Designing a nanobody against a bacterial cupin

A protein surface that mixes aromatic rings with charged and polar groups poses a chemical problem: a binder gains by shielding the rings from water, but pays for every polar group it buries without a partner. The target here, a bacterial Cupin 2 domain-containing protein, presents such a surface to a 124-residue nanobody.

Target sequence: MPDNGNLLDRLPPPGGDESFDTLFERAGTRIERIVSHGHASPPGFWYDQEQAEWVIVVQGEAVLAFADGERREMRAGDWVTIAPHRRHRVESTGPATVWLAVHVDS

Starting nanobody: DVQLVESGGGLVQPGGSLRLSCAASGRTSSIPLMGWFRQAPGKEREFIGAINLKRRVRYYAVSEKGRFTISRDNSKNTLYLQMNSLRPEDTAVYYCAALDKGSPYLLLVGSAYWGQGTLVTVSS

Here is the predicted structure of the unmutated complex.
Amino acid sequence: MPDNGNLLDRLPPPGGDESFDTLFERAGTRIERIVSHGHASPPGFWYDQEQAEWVIVVQGEAVLAFADGERREMRAGDWVTIAPHRRHRVESTGPATVWLAVHVDS
Amino acid sequence: DVQLVESGGGLVQPGGSLRLSCAASGRTSSIPLMGWFRQAPGKEREFIGAINLKRRVRYYAVSEKGRFTISRDNSKNTLYLQMNSLRPEDTAVYYCAALDKGSPYLLLVGSAYWGQGTLVTVSS
Repeated sequence: MPDNGNLLDRLPPPGGDESFDTLFERAGTRIERIVSHGHASPPGFWYDQEQAEWVIVVQGEAVLAFADGERREMRAGDWVTIAPHRRHRVESTGPATVWLAVHVDS
Repeated sequence: DVQLVESGGGLVQPGGSLRLSCAASGRTSSIPLMGWFRQAPGKEREFIGAINLKRRVRYYAVSEKGRFTISRDNSKNTLYLQMNSLRPEDTAVYYCAALDKGSPYLLLVGSAYWGQGTLVTVSS
């Protein structure tokens, strides 16, 4: 893995799957860049993760939905912490939406 | 390419538990996504949940309601479905699926590798 970079460089073009790139991984911590182009969680899917997640929208916009009914509209600079096992889904993303996600063991 | 073999099905009383296994073989090193589906008699195949093995993220059906847990062992070649508090409506053939892409949407609409299924019957 490179030891430096810019989150907004070399973005995958639209038309493919969401992109997930591991930027850093050590001792129970994983940091990844996610690039979305209008992608959303498929109908009927919830994420359920062992690790806590802190995630920020660096560019673009997104809507996260949680199984408890909370819905968060996110634009560049907005972040959220997602507790382990808190079920959530990506309701929508805009074009060229870049996320930085930090996953941490509890 | 990839072969999937489910096991662990059988007859269980309501309220009971079962753990299903899915053994994967063949070209498994590029398989980032594995999941479980079921098909009850006279119904369409229903998504239960999946795991992205590279991202270590689980996905569950909105209808699953917390009774089932997907896991795998350290070998990376066996996927499990732990089913608790079983009910008669859980009676179905349970299928394992795998996909060489990481998007769970593609399990619903794309080509996937499928096992032959294992029958679970929940009855007193």

All structures and outcomes here are computed predictions, not measurements. Numbering runs sequentially along each chain, not by an antibody scheme. Each candidate makes substitutions in the parent sequence, meaning the best binder so far.

1. Is R55->N with K101->Y bad news for binding? Result: Yes, predicted binding suffers. The substitutions remove positive charges from the binder's CDR2 and CDR3 loops, respectively. Neither the starting nanobody nor this candidate can be placed reliably on the target, so contacts cannot explain the difference. The starting sequence remains the parent.

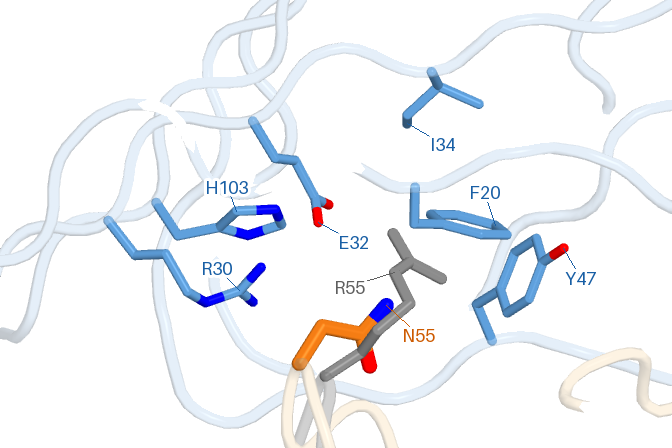
R55->N near target F20, R30 and E32, with the old side chain gray, the new one orange and target residues blue. Each close-up shows one of several predicted models, with close polar atoms joined by dashes; the text follows the consensus of the predictions, so the two can differ.

2. Is it true that V57->I, R58->T and G102->N would leave binding unaffected? Result: No, binding is predicted to rise. A defined complex now appears. In CDR2, I57 rests against target Y47 and Q49, while T58 lies against target D48 and pairs with it through a backbone hydrogen bond. In CDR3, N102 meets target F20, and its backbone bonds to target D17. Threonine favors extended chains, which may help the backbone pairing, but the credit cannot be divided. All three substitutions carry forward.

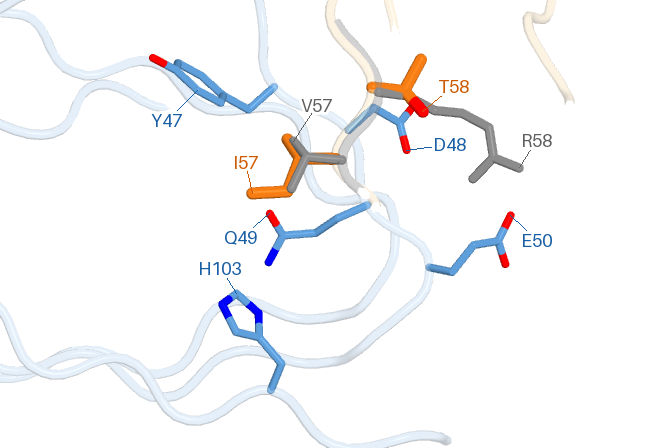
R58->T and V57->I beside target Y47, D48 and Q49.

3. How does a candidate with I57->Q and Y59->W fare against the parent sequence? Result: It fares worse in the prediction. Both CDR2 positions contact target Y47 in the parent, whereas the candidate has no dependable placement. Glutamine may be too polar beside that ring, or tryptophan too bulky. The parent stays.

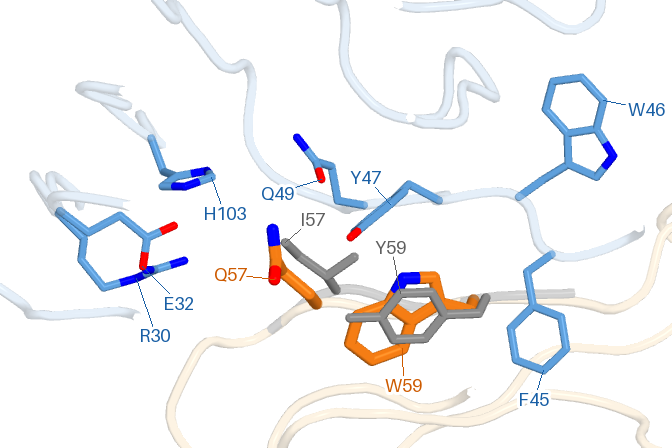
I57->Q and Y59->W with target F45, W46, Y47 and Q49.

4. With K101->N and N102->V, does the binder become less sticky toward the target? Result: Yes, it is modelled as less sticky. In the parent's CDR3, K101 only grazes target D17, while N102 bonds to D17 and contacts target F20. The candidate loses its defined position and is set aside. Removing a positive charge near an aspartate may hurt, or branched valine may shift the backbone that makes the bond.

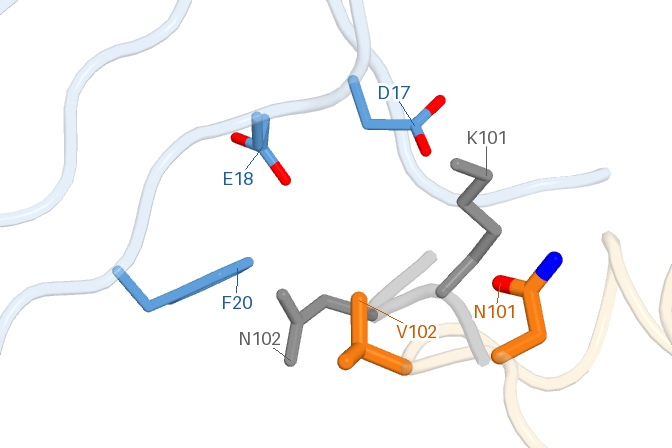
N102->V and K101->N near target D17, E18 and F20.

5. Are Y59->F, N102->P and Y105->F harmful or helpful to the complex? Result: Harmful, by prediction. The parent's Y59 and Y105 lean on target Y47 and P42, respectively, but the candidate finds no convincing fit and is dropped. Proline restricts the backbone and lacks an amide hydrogen, so it could disrupt the bond to target D17. Its effect cannot be separated from the loss of the tyrosine hydroxyls.

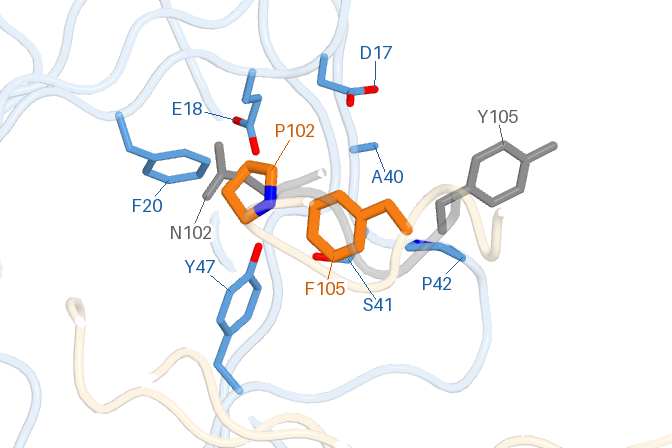
Y105->F and N102->P with target D17, F20 and P42.

6. Do R55->S, S103->N and P104->L spell bad news for binding? Result: Yes, predicted binding suffers badly. The parent's R55 lies against target F20, forms a salt bridge with target E32 and bonds through its backbone to target R30, despite their like charges. In CDR3, the S103 backbone bonds to target D17, and P104 touches target F45. The candidate cannot be positioned with confidence, perhaps because serine has neither arginine's reach nor its charge. The parent is kept.

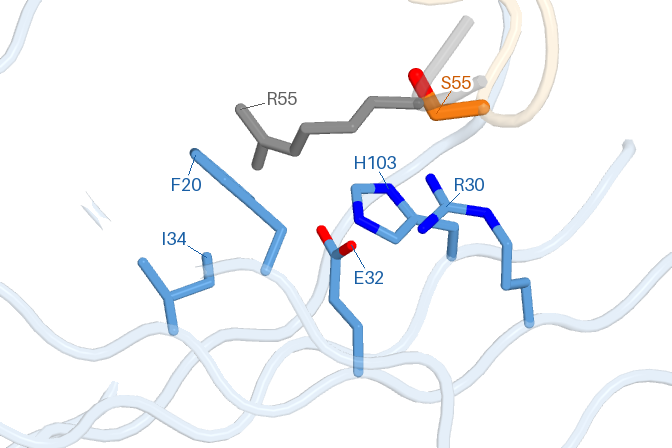
R55->S among target F20, R30, E32 and I34.

7. Would R55->N, T58->I and N102->Y leave binding unaffected? Result: No, binding is expected to drop sharply. These binder positions supply the salt bridge to target E32, the pairing with target D48 and the bond to target D17. No reliable complex survives, and the parent stays. Losing arginine is a plausible cause shared with the previous candidate, though the larger side chains at 58 and 102 may also matter.

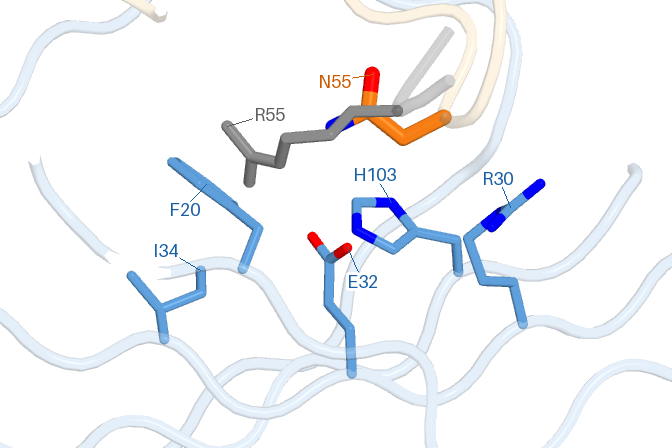
R55->N with target F20, R30, E32 and H103.

8. How does the candidate with Y59->L and P104->F compare with the parent sequence? Result: It is predicted to fare better. Binder Y59 reaches only target Y47, whereas L59 spans target F45, W46 and Y47. Binder position 104 switches from target F45 to Y47, suggesting that leucine and phenylalanine together cover this aromatic strand more fully. Elsewhere, binder R55 settles against target R30, and binder R56 gains contact with target Q51 and a salt bridge to target E50 while leaving the like charge of R30. Although binder N102 loses its bond to target D17 and binder Y105 leaves target P42, both substitutions carry forward.

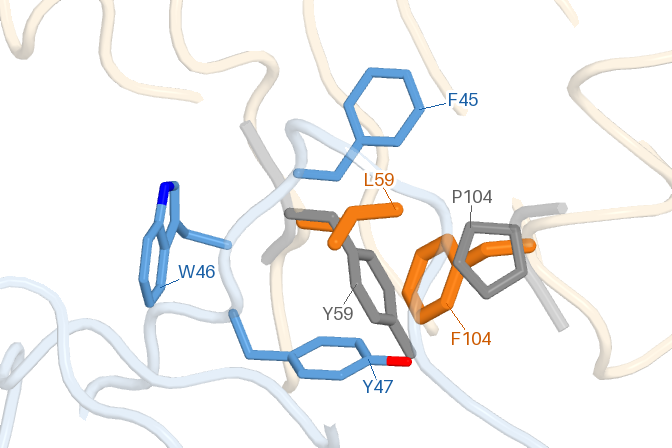
Y59->L and P104->F beside target F45, W46 and Y47.

9. With L59->Y, N102->H and F104->N, does the binder become less sticky? Result: Yes, less sticky in the model. Binder Y59 gives up target W46, and position 102 trades a faint contact with target F20 for one with D17. Binder N104 leaves target Y47 to touch F20 and bond to the E18 backbone. Binder R56 swaps target E50 for E25, nearing positive R30 again. The new contacts seem not to repay the reduced cover of the aromatic strand, and the parent stands.

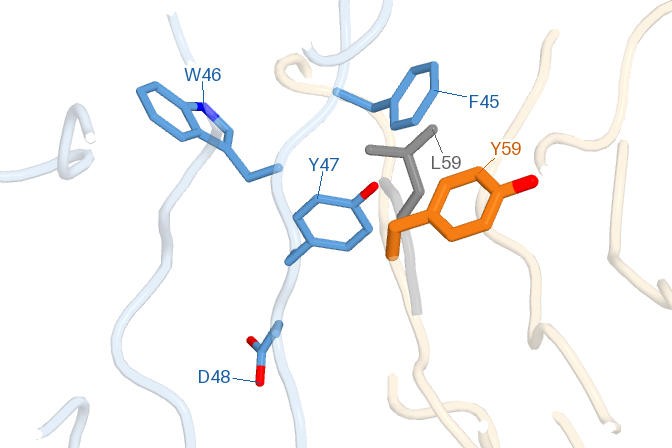
L59->Y alongside target F45, W46, Y47 and D48.

10. Are S111->P and A112->D harmful or helpful to the complex? Result: Helpful, as computed. Neither CDR3 position touches the target consistently, before or after, so contacts do not explain the gain. Proline might stiffen the loop in a useful shape, but that is conjecture. Both substitutions join the parent sequence.

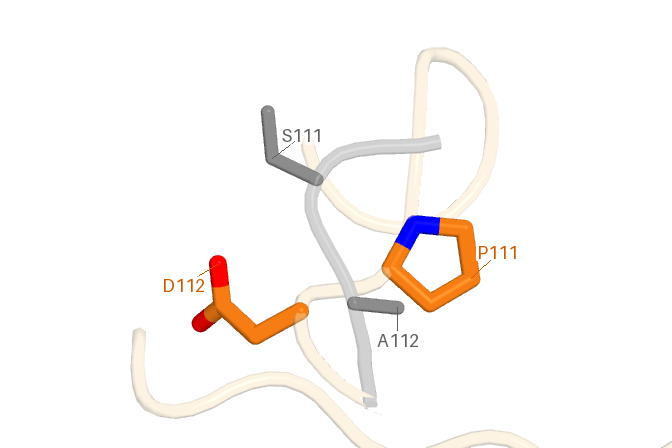
S111->P and A112->D, with the old binder laid onto the new pose and no target residue close enough to draw.

11. Are Y105->F, L106->P and L108->I bad news for binding? Result: No, very good news: predicted binding rises greatly. In this parent's CDR3, Y105 touches target P42 and bonds to the target A40 backbone. F105 gives up that bond but nestles against target S41, P42 and F45. Binder P106 firms up a marginal contact with target D17, and binder I108 keeps leucine's contact with target F45. Target D17 also gains a salt bridge from binder K101 and contact with binder S103. The loop as a whole appears to seat better, and all three substitutions carry forward.

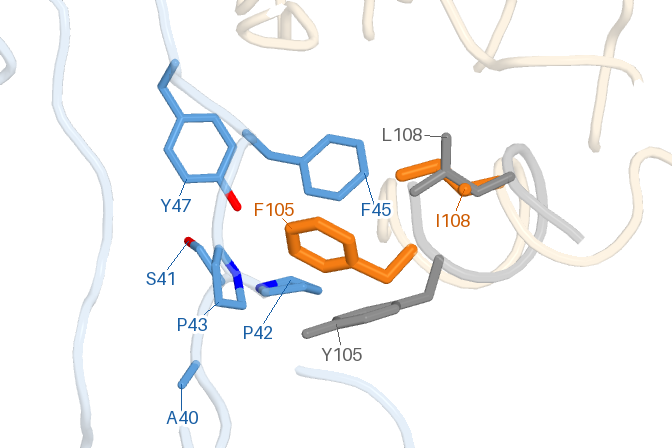
Y105->F and L108->I near target A40, S41, P42 and F45.

12. Is it true that R56->P and I108->V would leave binding unaffected? Result: No, predicted binding drops steeply. The parent's R56 now lies along target Q51 and forms a salt bridge with target D105, whereas uncharged proline merely skims that area. The shorter V108 loses target F45, which binder L107 contacts instead. The bond from binder R55 to target R30 also goes, as do the K101 bridge and S103 packing at target D17, suggesting a disturbance across both loops. The parent is retained.

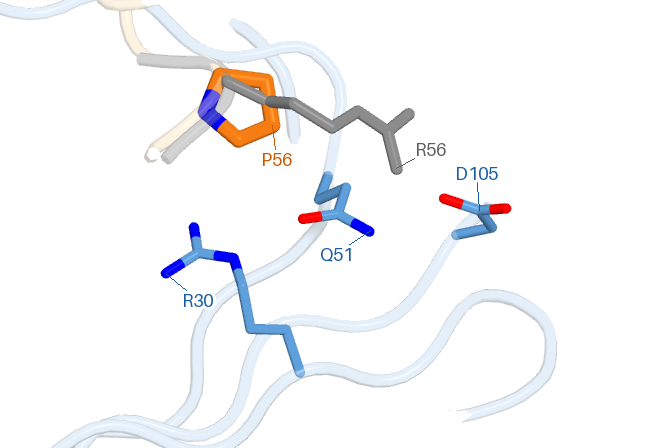
R56->P with target R30, Q51 and D105.

13. How does the candidate with I57->L and P106->H fare against the parent sequence? Result: It is computed to fare worse. Binder L57 still meets target Y47 and Q49, and H106 makes a hydrogen bond to target D17 where proline simply rests against it. However, binder K101 loses its salt bridge to D17, and binder F105 loses target S41. A new hydrogen bond may not pay if it unsettles its neighbors. Neither substitution is kept.

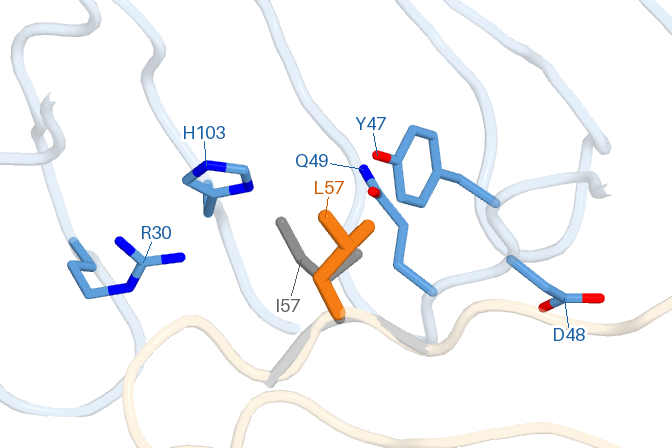
I57->L beside target Y47, D48 and Q49.

14. With R55->L, R56->Y and F104->L, does the binder become less sticky? Result: Yes, it is predicted to be far less sticky. The candidate removes the CDR2 charges that pair with target E32 and D105, along with the CDR3 ring against target Y47, and has no trustworthy placement. Neutral side chains cannot replace salt bridges, which probably accounts for part of the loss. The parent stays.

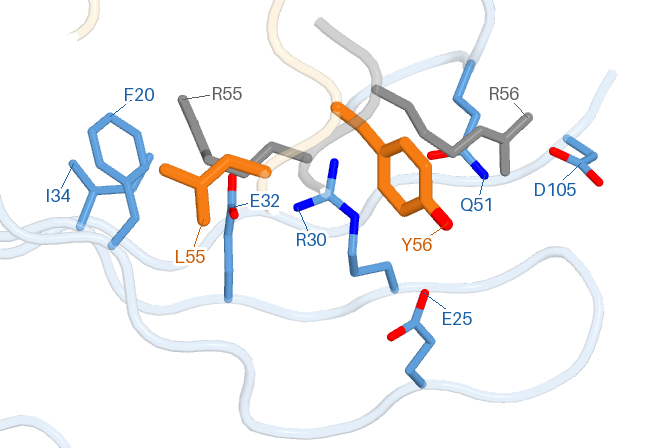
R55->L and R56->Y among target F20, E32, Q51 and D105.

15. Are R55->Y, N102->W and F105->Y harmful or helpful to the complex? Result: Very harmful, in the prediction. Tyrosine at binder 55 could cover target F20 but offers no charge to target E32. Tryptophan adds bulk where N102 only brushes target F20, and Y105 brings a hydroxyl to the ring that fits against target S41, P42 and F45. With no clear binding arrangement, any of these could be responsible. The candidate is discarded.

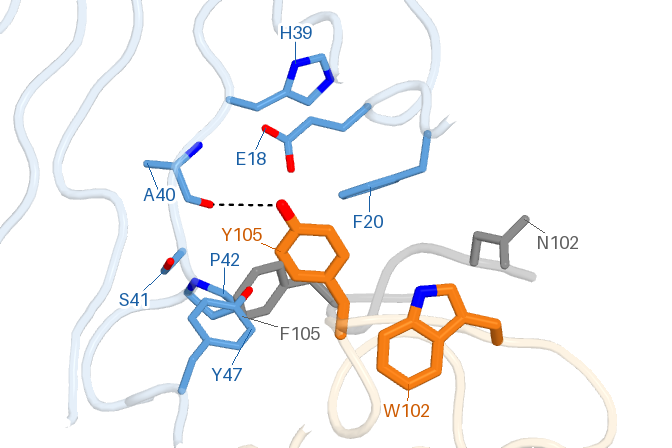
F105->Y and N102->W near target F20, S41 and P42.

16. Do K54->V, L59->F and F105->L mean bad news for binding? Result: Yes, modelled binding suffers heavily. Binder position 54 in CDR2 makes only glancing contact with target R30 either way. F59 loses target W46, and L105 abandons target S41, P42 and F45 for D17. Binder R56 shifts from target Q51 and D105 to E25, and binder K101 loses its salt bridge. Since positions 59 and 105 both stay hydrophobic, shape appears to matter too. The parent is unchanged.

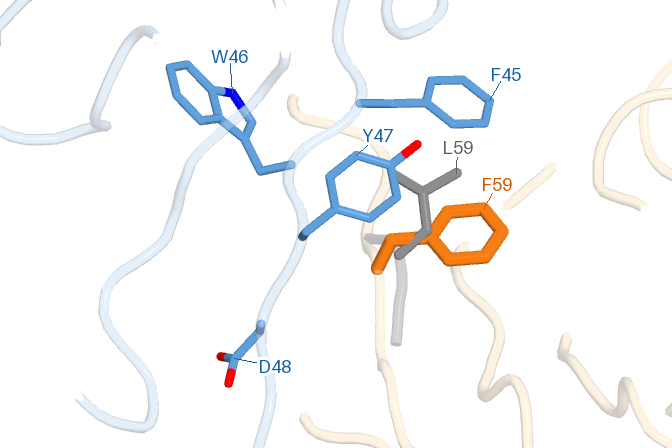
L59->F with target F45, W46 and Y47.

17. Would N102->Y and F105->Y leave binding unaffected? Result: No, a large drop is predicted. Neither tyrosine keeps a lasting hold on the target, so the light touch on target F20 and the fit against target S41, P42 and F45 disappear. Binder K101 also loses its bridge to target D17. Earlier parents tolerate Y105, so the hydroxyl may suit this remodelled loop poorly, or the bulk at 102 may displace the loop. The parent stands.

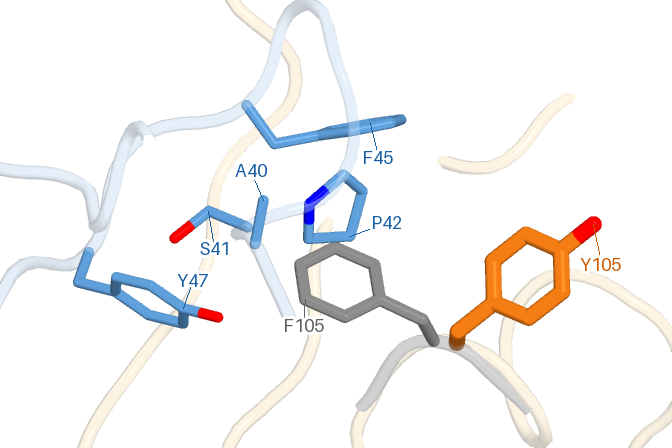
F105->Y beside target A40, S41, P42 and F45.

18. How does the candidate with T58->I, L59->Y and F105->M fare against the parent sequence? Result: It is predicted to fare far worse. In the parent, T58 pairs with the target D48 backbone, L59 covers target F45 through Y47, and F105 sits against target S41, P42 and F45. The candidate has no settled position and is dropped. Isoleucine could in principle keep the backbone bond, so altered packing at 59 and 105 is a reasonable suspect, although T58->I is never tested alone.

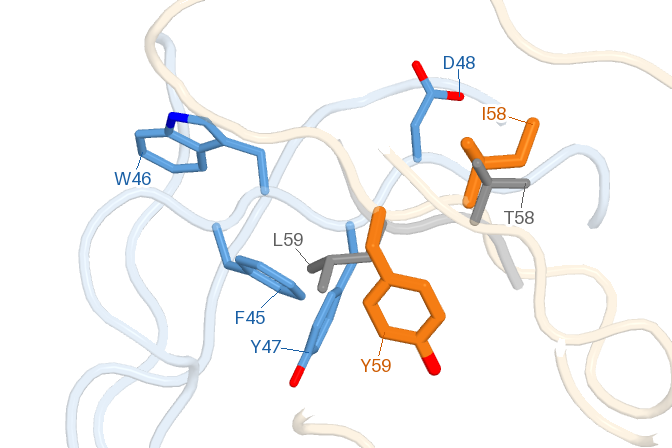
L59->Y and T58->I along target F45, W46, Y47 and D48.

The best design overall is candidate 11, which has a confidently modelled interface and is predicted to bind far better than the start. It carries V57->I, R58->T, Y59->L, G102->N, P104->F, Y105->F, L106->P, L108->I, S111->P and A112->D.

Final sequence: DVQLVESGGGLVQPGGSLRLSCAASGRTSSIPLMGWFRQAPGKEREFIGAINLKRRITLYAVSEKGRFTISRDNSKNTLYLQMNSLRPEDTAVYYCAALDKNSFFPLIVGPDYWGQGTLVTVSS

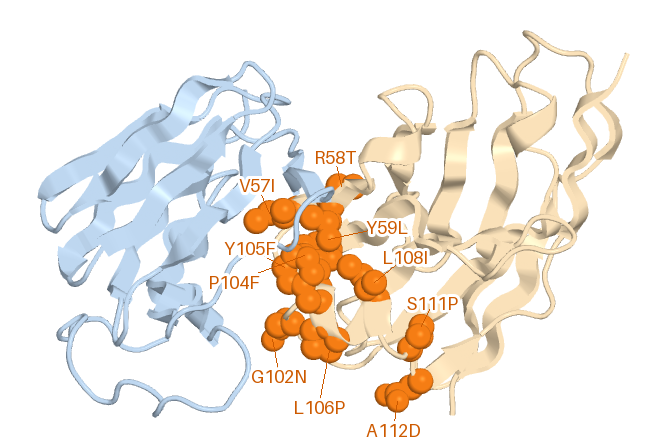
The whole final complex, with the target pale blue, the binder pale orange and side chains that differ from the start as orange spheres.

What does this target want from a binder? Every candidate combines substitutions, so preferences at single positions are inferences. The predictions favor a binder that runs alongside the target's aromatic strand, with binder T58, Y60 and V62 pairing backbone to backbone with target D48, W46 and G44. Hydrophobic side chains cover the rings: branched aliphatic I57 and L59 from CDR2, F104 on target Y47, I108 on target F45, and F105 against target P42 and F45. Binder framework residues F47 and A61 add to the cover of target F45.

Around this core, the predictions favor complementary charges, with binder R55 facing target E32, R56 facing target D105, K101 facing target D17 and E64 facing target R87. They also favor a CDR3 with P106 against target D17 and the P111 and D112 pair outside the interface. They disfavor combinations that remove the arginines at binder 55 and 56, replace L59 with an aromatic ring, put a bulky residue at 102, or exchange F105 once the loop is seated.